Our target is a DNA polymerase beta domain protein region from Dyadobacter: MDLPEHVLRGIETGRKEIASGRFMTLDEFRKRISGIDEQPTRVLDALRKSKESLFSRYPLNSMALFGSYARNEARFDSDVDIIVEFSEPVGFEFVDLMIELEEILGRKVDLVSRRGVRPELLPIIERDEIYI

We start from this nanobody: EVQLVESGGGLVQPGGSLRLSCAASGFTFSTYYMAWFRQAPGKEREFVAESKTDGTTLYGASVVGRFTMSRDDSKNTVYLQMNSLRAEDTAVYYCAALHGSDYYAGSVYWGQGTLVTVSS

Folding the sequences together gives this model.
């Protein structure tokens, strides 16, 4: 039986920690592999269903998923990485948007403004982006 | 480096008043947006008030007309005057700071919170 890649990576990570003298409890191991059911399509679907409402209430030009969810590599403990472009500068509306996205997705969100990304990191993010 | 310390929480009867303070250190206060958020048990954190660097003050719909936010840049402190308190105002109140030039989550600083209980 072939195991999914993210399961194999979880097993390999556990073996490396044991070899380095750091032990993983059975419960910790179960948590690492339990993330095999995390579904980036669920995240994309939720965001797309909310897109019209979000774009009407926030000054957004664009929104994209990036990071492990965009690469289909997300684990149970992965934050959802979202990058946005605002049409105008914002204040704590940024935090309001992040909190609302966390409510929509039921998990922690790392929200990034495209304007705030260091220039050397932007091509890395853009390589994997999935626009909403 | 950056520290936000809230104070002034406590137990108060409905209709009463409290004044919260948030003392800030470790940064140039005048360049930061300051805000109050609150979180009631079992609920999401809720925006309460914001003071921008240009003096603009914004309020959440549930508190407008009852709460007043002010800032004193000479003391690196923001205040939240809470009047006409209701049971639904019971929450942990958090001070937050966001640098005026930063628009990403890694730039938001949060205090530890101060508990406000409104009980009849």
């Amino acid at each position: 039986m072939d195991l999914p890649e993210h399961v194999l990576r979880g097993i390999e990570t556990g073996r490396k920690e044991i070899a380095s003298g750091r032990f993983m409890t059975l419960d910790e191991f179960r948590k690492r592999i339990s993330g095999i059911d995390e579904q980036p399509t669920r995240v994309l679907d939720a965001l797309r269903k909310s897109k019209e409402s979000l774009f009407s209430r926030y000054p957004l030009n664009s929104m994209a998923l990036f990071g492990s969810y965009a690469r289909n590599e997300a684990r149970f403990d992965s934050d959802v990485d979202i990058i946005v472009e605002f049409s105008e500068p914002v204040g704590f509306e940024f935090v309001d948007l992040m909190i609302e996205l966390e409510e929509i997705l039921g998990r922690k969100v790392d929200l990034v403004s495209r304007r705030g990304v260091r220039p050397e990191l932007l091509p890395i993010i853009e390589r994997d982006e999935i626009y909403i | 480096e950056v520290q936000l310390v809230e104070s002034g929480g406590g137990l108060v009867q409905p209709g009463g008043s409290l004044r919260l303070s948030c003392a800030a250190s470790g940064f140039t206060f005048s360049t930061y947006y300051m805000a109050w958020f609150r979180q009631a048990p079992g609920k999401e954190r809720e925006f309460v008030a914001e003071s921008k660097t240009d003096g603009t003050t914004l309020y959440g719909a549930s508190v407008v007309g009852r709460f007043t936010m002010s800032r004193d840049d000479s003391k690196n402190t923001v205040y939240l005057q809470m009047n006409s308190l209701r049971a639904e105002d019971t929450a942990v109140y958090y001070c937050a700071a966001l640098h005026g030039s930063d628009y990403y989550a890694g730039s938001v600083y949060w205090g530890q919170g101060t508990l406000v209980t409104v009980s009849s």

How does it sit on the target? Modelling cannot place it with any confidence. All the structures and binding effects we discuss are calculated, and none is measured. Numbering runs sequentially along each chain, with no antibody scheme. Every mutation is in the binder, and each round builds on the best design so far, the parent sequence.

## Round 1: A35V, Y104I

We begin with A35V in CDR1 and Y104I in CDR3, where neither old residue has known contacts. With this pair, the binder is predicted to bind less tightly. It still has no reliable placement, so contacts cannot tell us why. We keep the starting sequence.

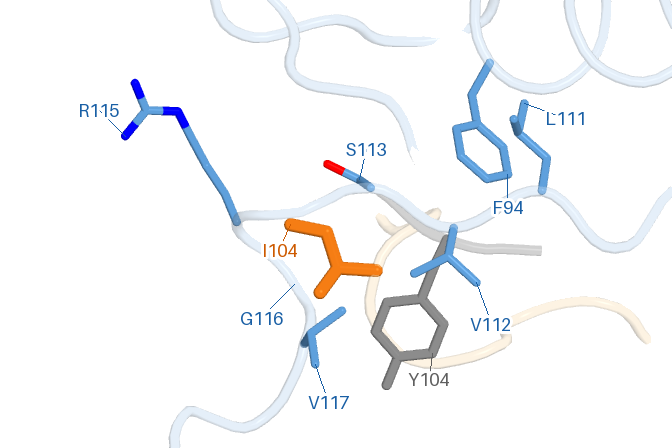
Y104I near target F94, L111 and V112, with the old side chain gray, the new one orange and target residues blue. Only one of the repeated predictions is pictured each time, with dashes for its possible hydrogen bonds; only those that persist from model to model count as bonds in the text.

## Round 2: L58K, Y103L

Next come L58K in CDR2 and Y103L in CDR3, again without known contacts. For this pair, computed binding is higher, and it becomes the parent sequence.

A pose now emerges. K58 forms a salt bridge with target E93. L103 rests against target V90, F94 and S113, and shares a backbone hydrogen bond with S113, on a strand. Charge pairing and hydrophobic fit may both help; we cannot separate them.

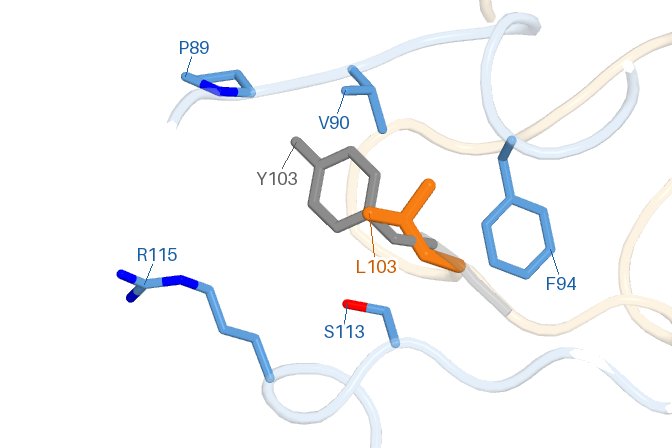
Y103L with target V90, F94 and S113.

## Round 3: L98P, A105S

In CDR3, L98 touches target F92, and A105 pairs backbones with target L111. L98P with A105S is predicted to weaken binding greatly. The pose becomes uncertain. Proline restricts the backbone and may distort the loop, though serine could contribute.

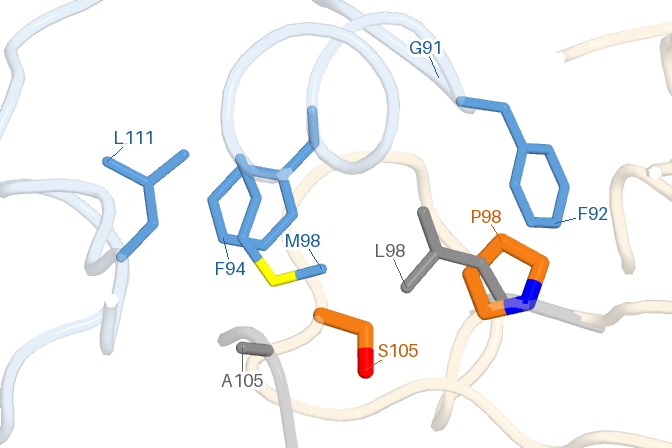
L98P and A105S overlaid on the parent's pose, with target F92, F94 and L111.

## Round 4: M34R, L103A

M34 in CDR1 grazes target F92, while L103 holds the contacts we just saw. My guess, from the modelling, is that M34R with L103A weakens binding. No dependable pose remains. Alanine gives up most of leucine's hydrophobic surface, and arginine may disturb a position that usually faces the nanobody's core.

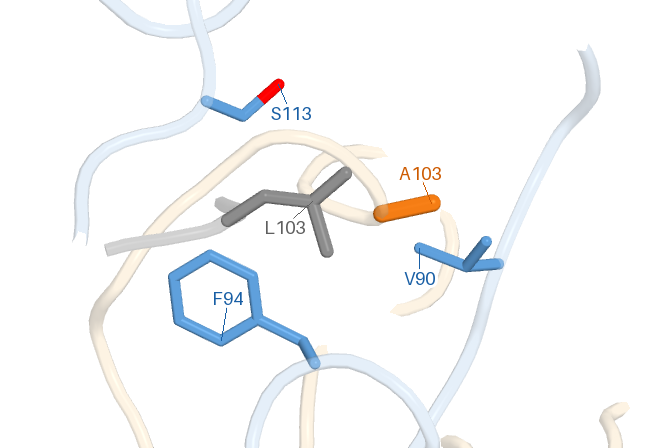
L103A overlaid on the parent's pose, with target V90, F94 and S113.

## Round 5: A96G, Y104K, A105G

All three are in CDR3. A96 contacts target F92, Y104 brushes F94, L111 and V112, and A105 bonds to L111's backbone. This variant is a much weaker predicted binder than the parent sequence, and cannot be placed confidently. Two glycines may loosen the loop, and lysine brings charge to a hydrophobic surface.

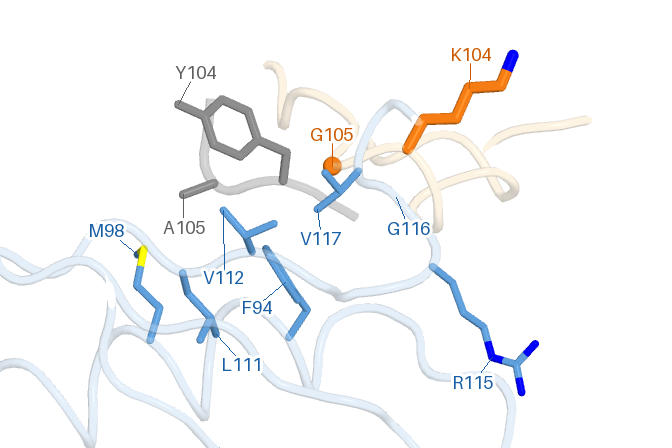
Y104K and A105G overlaid on the parent's pose, with target F94, L111 and V112.

## Round 6: Y33W, A96V, L98Y

Y33 in CDR1 lies against target G91 and F92, and both A96 and L98 touch F92. With these three mutations, the modelled binder holds on more tightly, and we carry them forward.

The pose shifts. W33 covers target G91, V96 has no lasting contact, and Y98 spans G91, F92 and V95. Framework R45 gains packing on target I99 and a salt bridge with E102, while binder A35 and F37 leave F92. The benefit may come from this reseating as a whole.

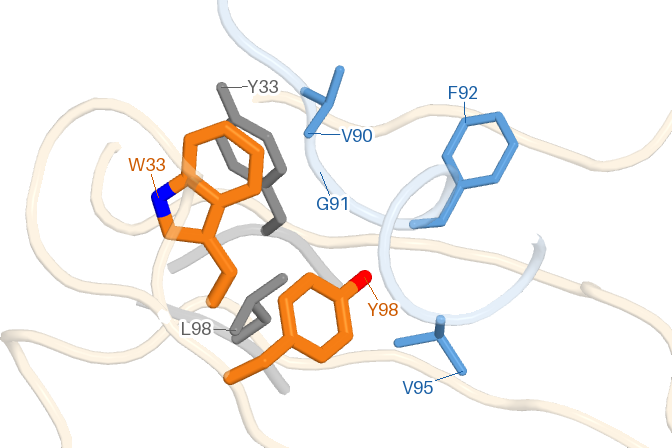
Y33W and L98Y with target V90, G91, F92 and V95.

## Round 7: V108W

V108 in CDR3 nestles against F94, V95 and M98 of the target helix. For V108W, predicted binding is lower. Tryptophan keeps F94 and V95 but trades M98 for G91. Despite gains elsewhere, binder F37 loses target I99 and Y98 loses V95, so the bulky ring probably disrupts its neighbours' fit.

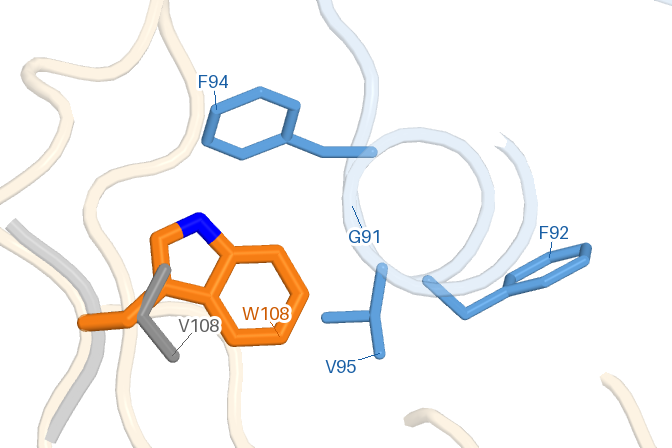
V108W with target G91, F94 and V95, the old binder overlaid on the new pose.

## Round 8: E50L, S101L

E50 in CDR2 lies on target G91 and F92 and hydrogen-bonds to F92's backbone. S101 in CDR3 touches target F86 and bonds to V90's backbone. Putting leucine at both is expected to weaken binding sharply. The pose is no longer reliable, perhaps because leucine side chains cannot hydrogen-bond.

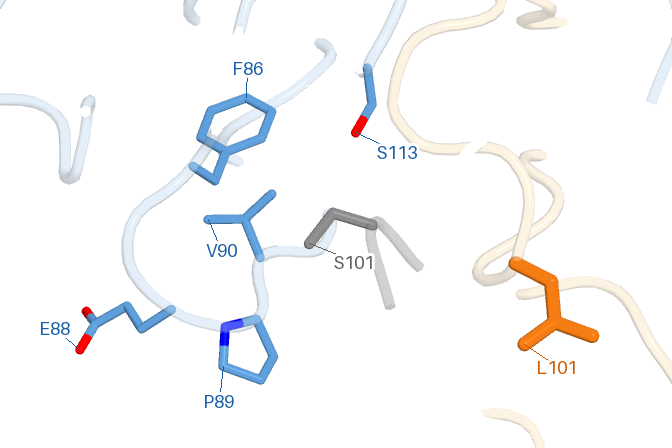
S101L overlaid on the parent's pose, with target F86, P89 and V90.

## Round 9: Y98F

Y98 contacts target G91, F92 and V95, and Y98F removes only its hydroxyl. My reading of the prediction is that this weakens binding. The pose moves, F98 loses target F92, and S101 loses its bonds to V90, although L103 regains F94 and S113. The hydroxyl may help seat the loop.

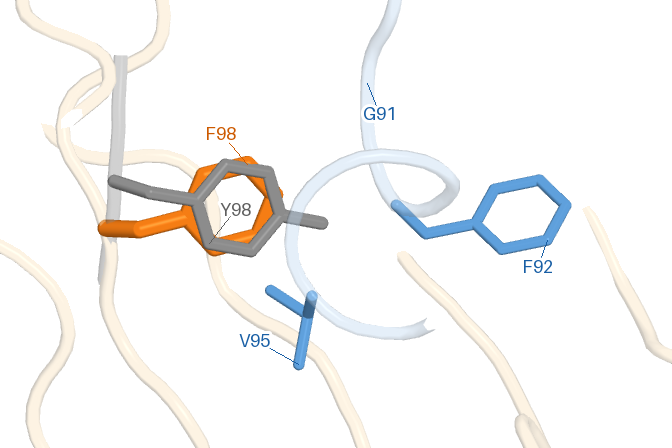
Y98F with target G91, F92 and V95.

## Round 10: A105G

In the current pose, A105 only skims target S113 and G116. The A105G variant is about level with the parent sequence in computed binding. Glycine makes no steady contact, suggesting the methyl group contributes little here. The parent stays.

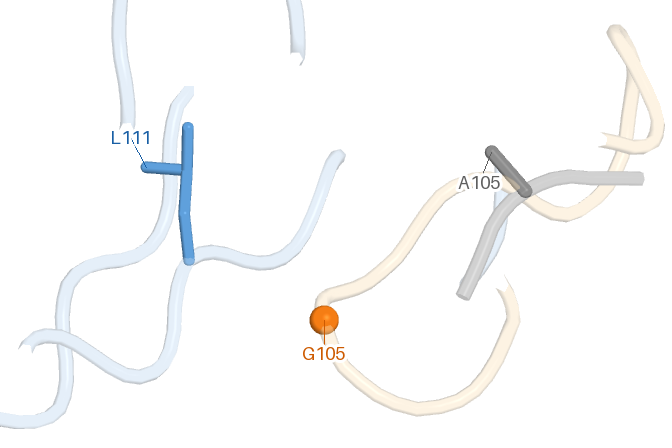
A105G near target L111, the old binder overlaid on the new pose.

## Round 11: E50Y, S107I

E50 bonds to target F92's backbone, while S107 in CDR3 has no stable partner. With E50Y and S107I, the binder is predicted to bind far less tightly. It has no clear pose. Tyrosine may be too large for glutamate's place, though isoleucine could also interfere.

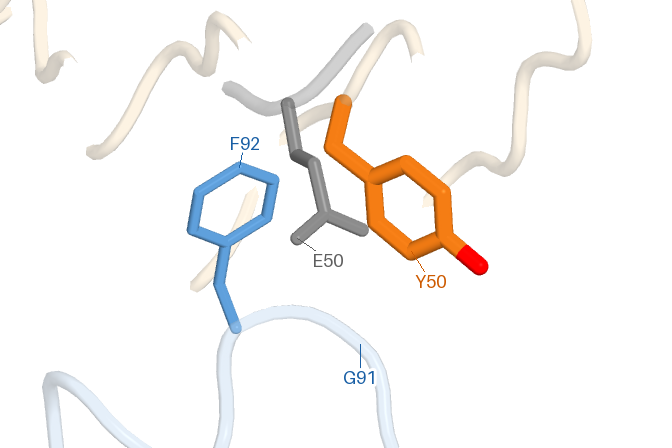
E50Y with target G91 and F92.

## Round 12: E50Y, G106W, S107L

Here E50Y accompanies two CDR3 mutations, at G106, which brushes target L111, and at the unengaged S107. For this trio, modelled binding is much lower, and the pose is uncertain. Every E50 replacement so far has gone this way, which suggests glutamate matters, but none has been tested alone.

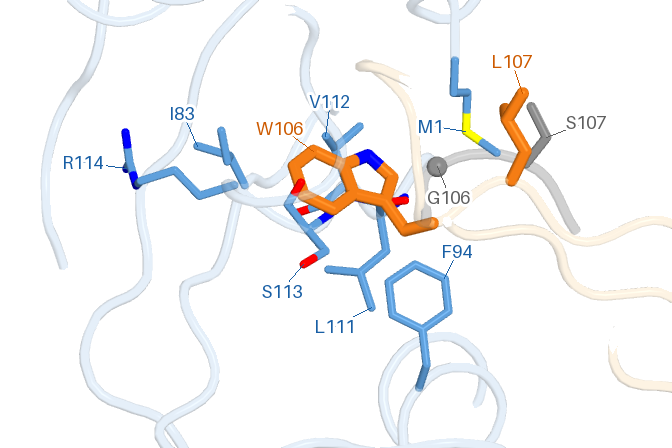
G106W and S107L overlaid on the parent's pose, with target L111, V112 and S113.

## Round 13: K58Y, D102A, V108T

K58 now leans on target F92, D102 in CDR3 on P89, and V108 on the helix. Together, these mutations weaken predicted binding severely, leaving no trustworthy pose. Two charges disappear and a hydroxyl meets a hydrophobic patch; any of these could be responsible.

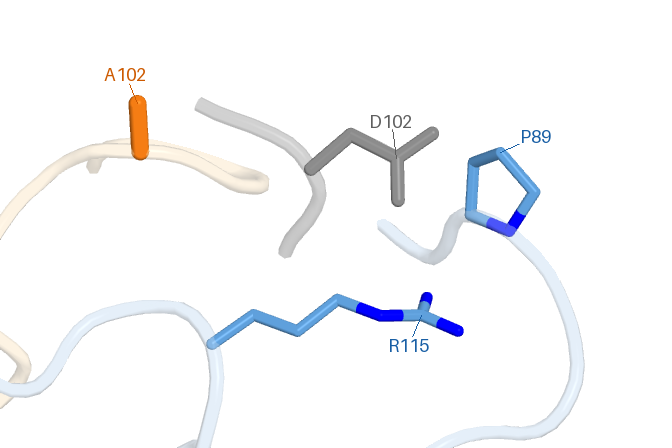
D102A overlaid on the parent's pose, with target P89 and R115.

## Round 14: A105D

We return to A105 and its light touch on target S113 and G116. Going by the calculation, my guess is that A105D leaves binding roughly unchanged. Aspartate just reaches G116, so this side chain seems peripheral. We keep alanine.

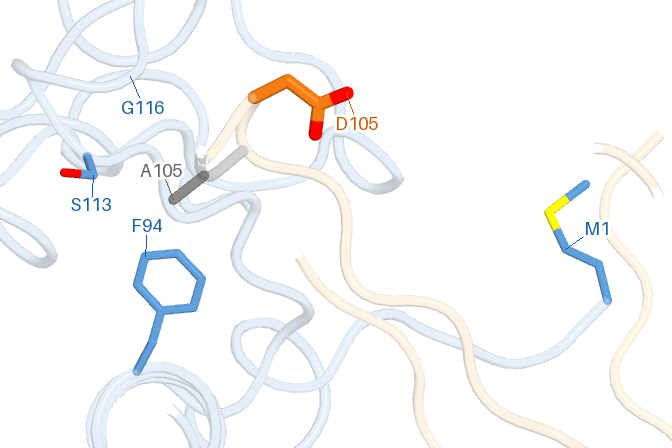
A105D with target S113 and G116.

## Round 15: S101D

S101 touches target F86 and hydrogen-bonds to V90's backbone. The S101D variant is a far stronger predicted binder than the parent sequence, and replaces it.

D101 itself gives up those contacts and merely grazes target G116. Elsewhere, W33 and L103 gain target V90, and F37 regains F92. Aspartate may favor a loop shape that lets others pack better; its own contacts do not explain the gain.

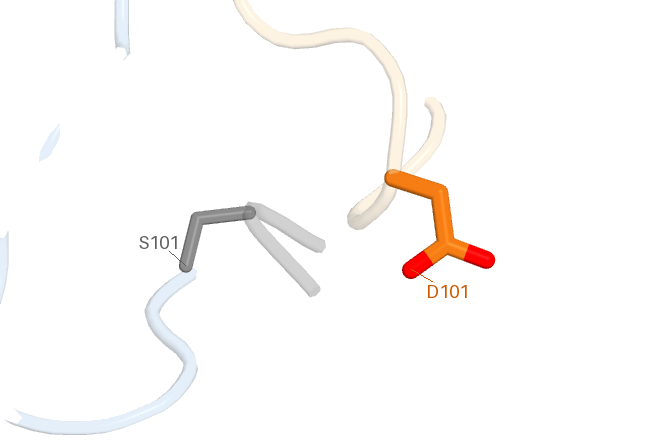
S101D, the old binder overlaid on the new pose, with no target residue close enough to draw.

## Round 16: Y98F, D101S, Y104Q

Y98 lies on target G91 and V95 and now hydrogen-bonds to F92's backbone. D101 skims target G116, and Y104 contacts V112. With these three mutations, the binder is expected to bind much less tightly.

F98 loses the hydrogen bond, S101 has no steady contact, and Q104 keeps V112. Framework W110 gains target I99, but F37 loses F92 and L103 loses V90. This fits the single mutations at 98 and 101, leaving glutamine's share unknown.

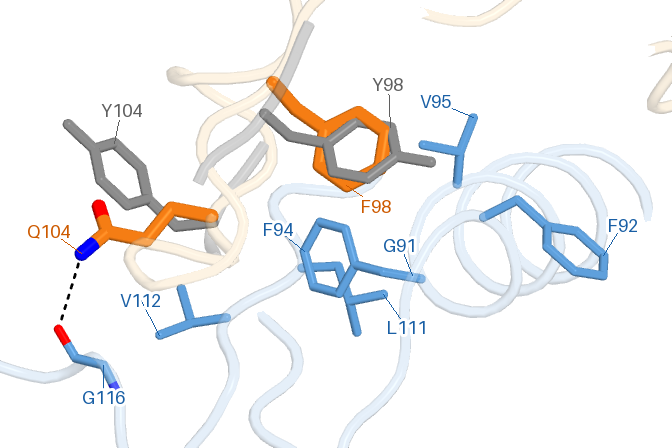
Y98F and Y104Q with target G91, F92, V95 and V112.

## What the target asks for

The best design comes from round 15 and carries Y33W, L58K, A96V, L98Y, S101D and Y103L: EVQLVESGGGLVQPGGSLRLSCAASGFTFSTYWMAWFRQAPGKEREFVAESKTDGTTKYGASVVGRFTMSRDDSKNTVYLQMNSLRAEDTAVYYCVAYHGDDLYAGSVYWGQGTLVTVSS

Its predicted binding is far above the start's, and its modelled interface is moderately confident.

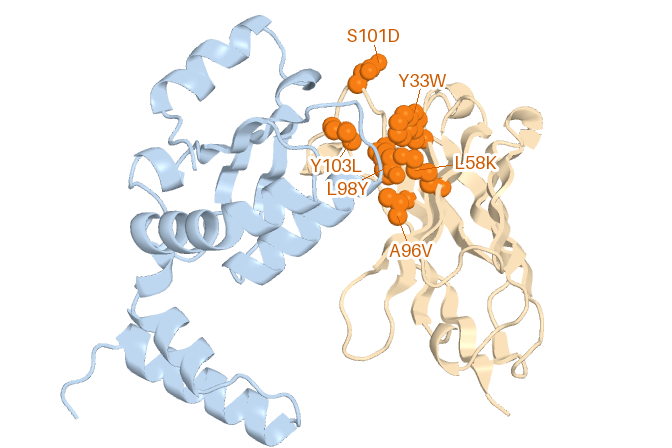
The final complex, target pale blue and binder pale orange, with side chains that differ from the start as orange spheres.

The predictions favor hydrophobic cover for target V90, G91 and the helix face of F92, F94, V95 and I99. The binder supplies aromatics at 33, 37, 47, 98 and 110, leucine at 103 and a compact valine at 108.

They also favor polar anchors around that patch. Binder E50 and Y98 hydrogen-bond to target F92's backbone, while K58 and R45 pair with target E93 and E102. The backbones of binder L103 and A105 engage the target strand at S113 and L111. Aspartate is preferred to serine at binder 101, probably indirectly, and 105 tolerated glycine or aspartate in the parent tested.

They argue against tryptophan at 108 and against removing Y98's hydroxyl. Less certainly, since those mutations came in groups, they disfavor replacing E50, shrinking L103 or putting proline at 98.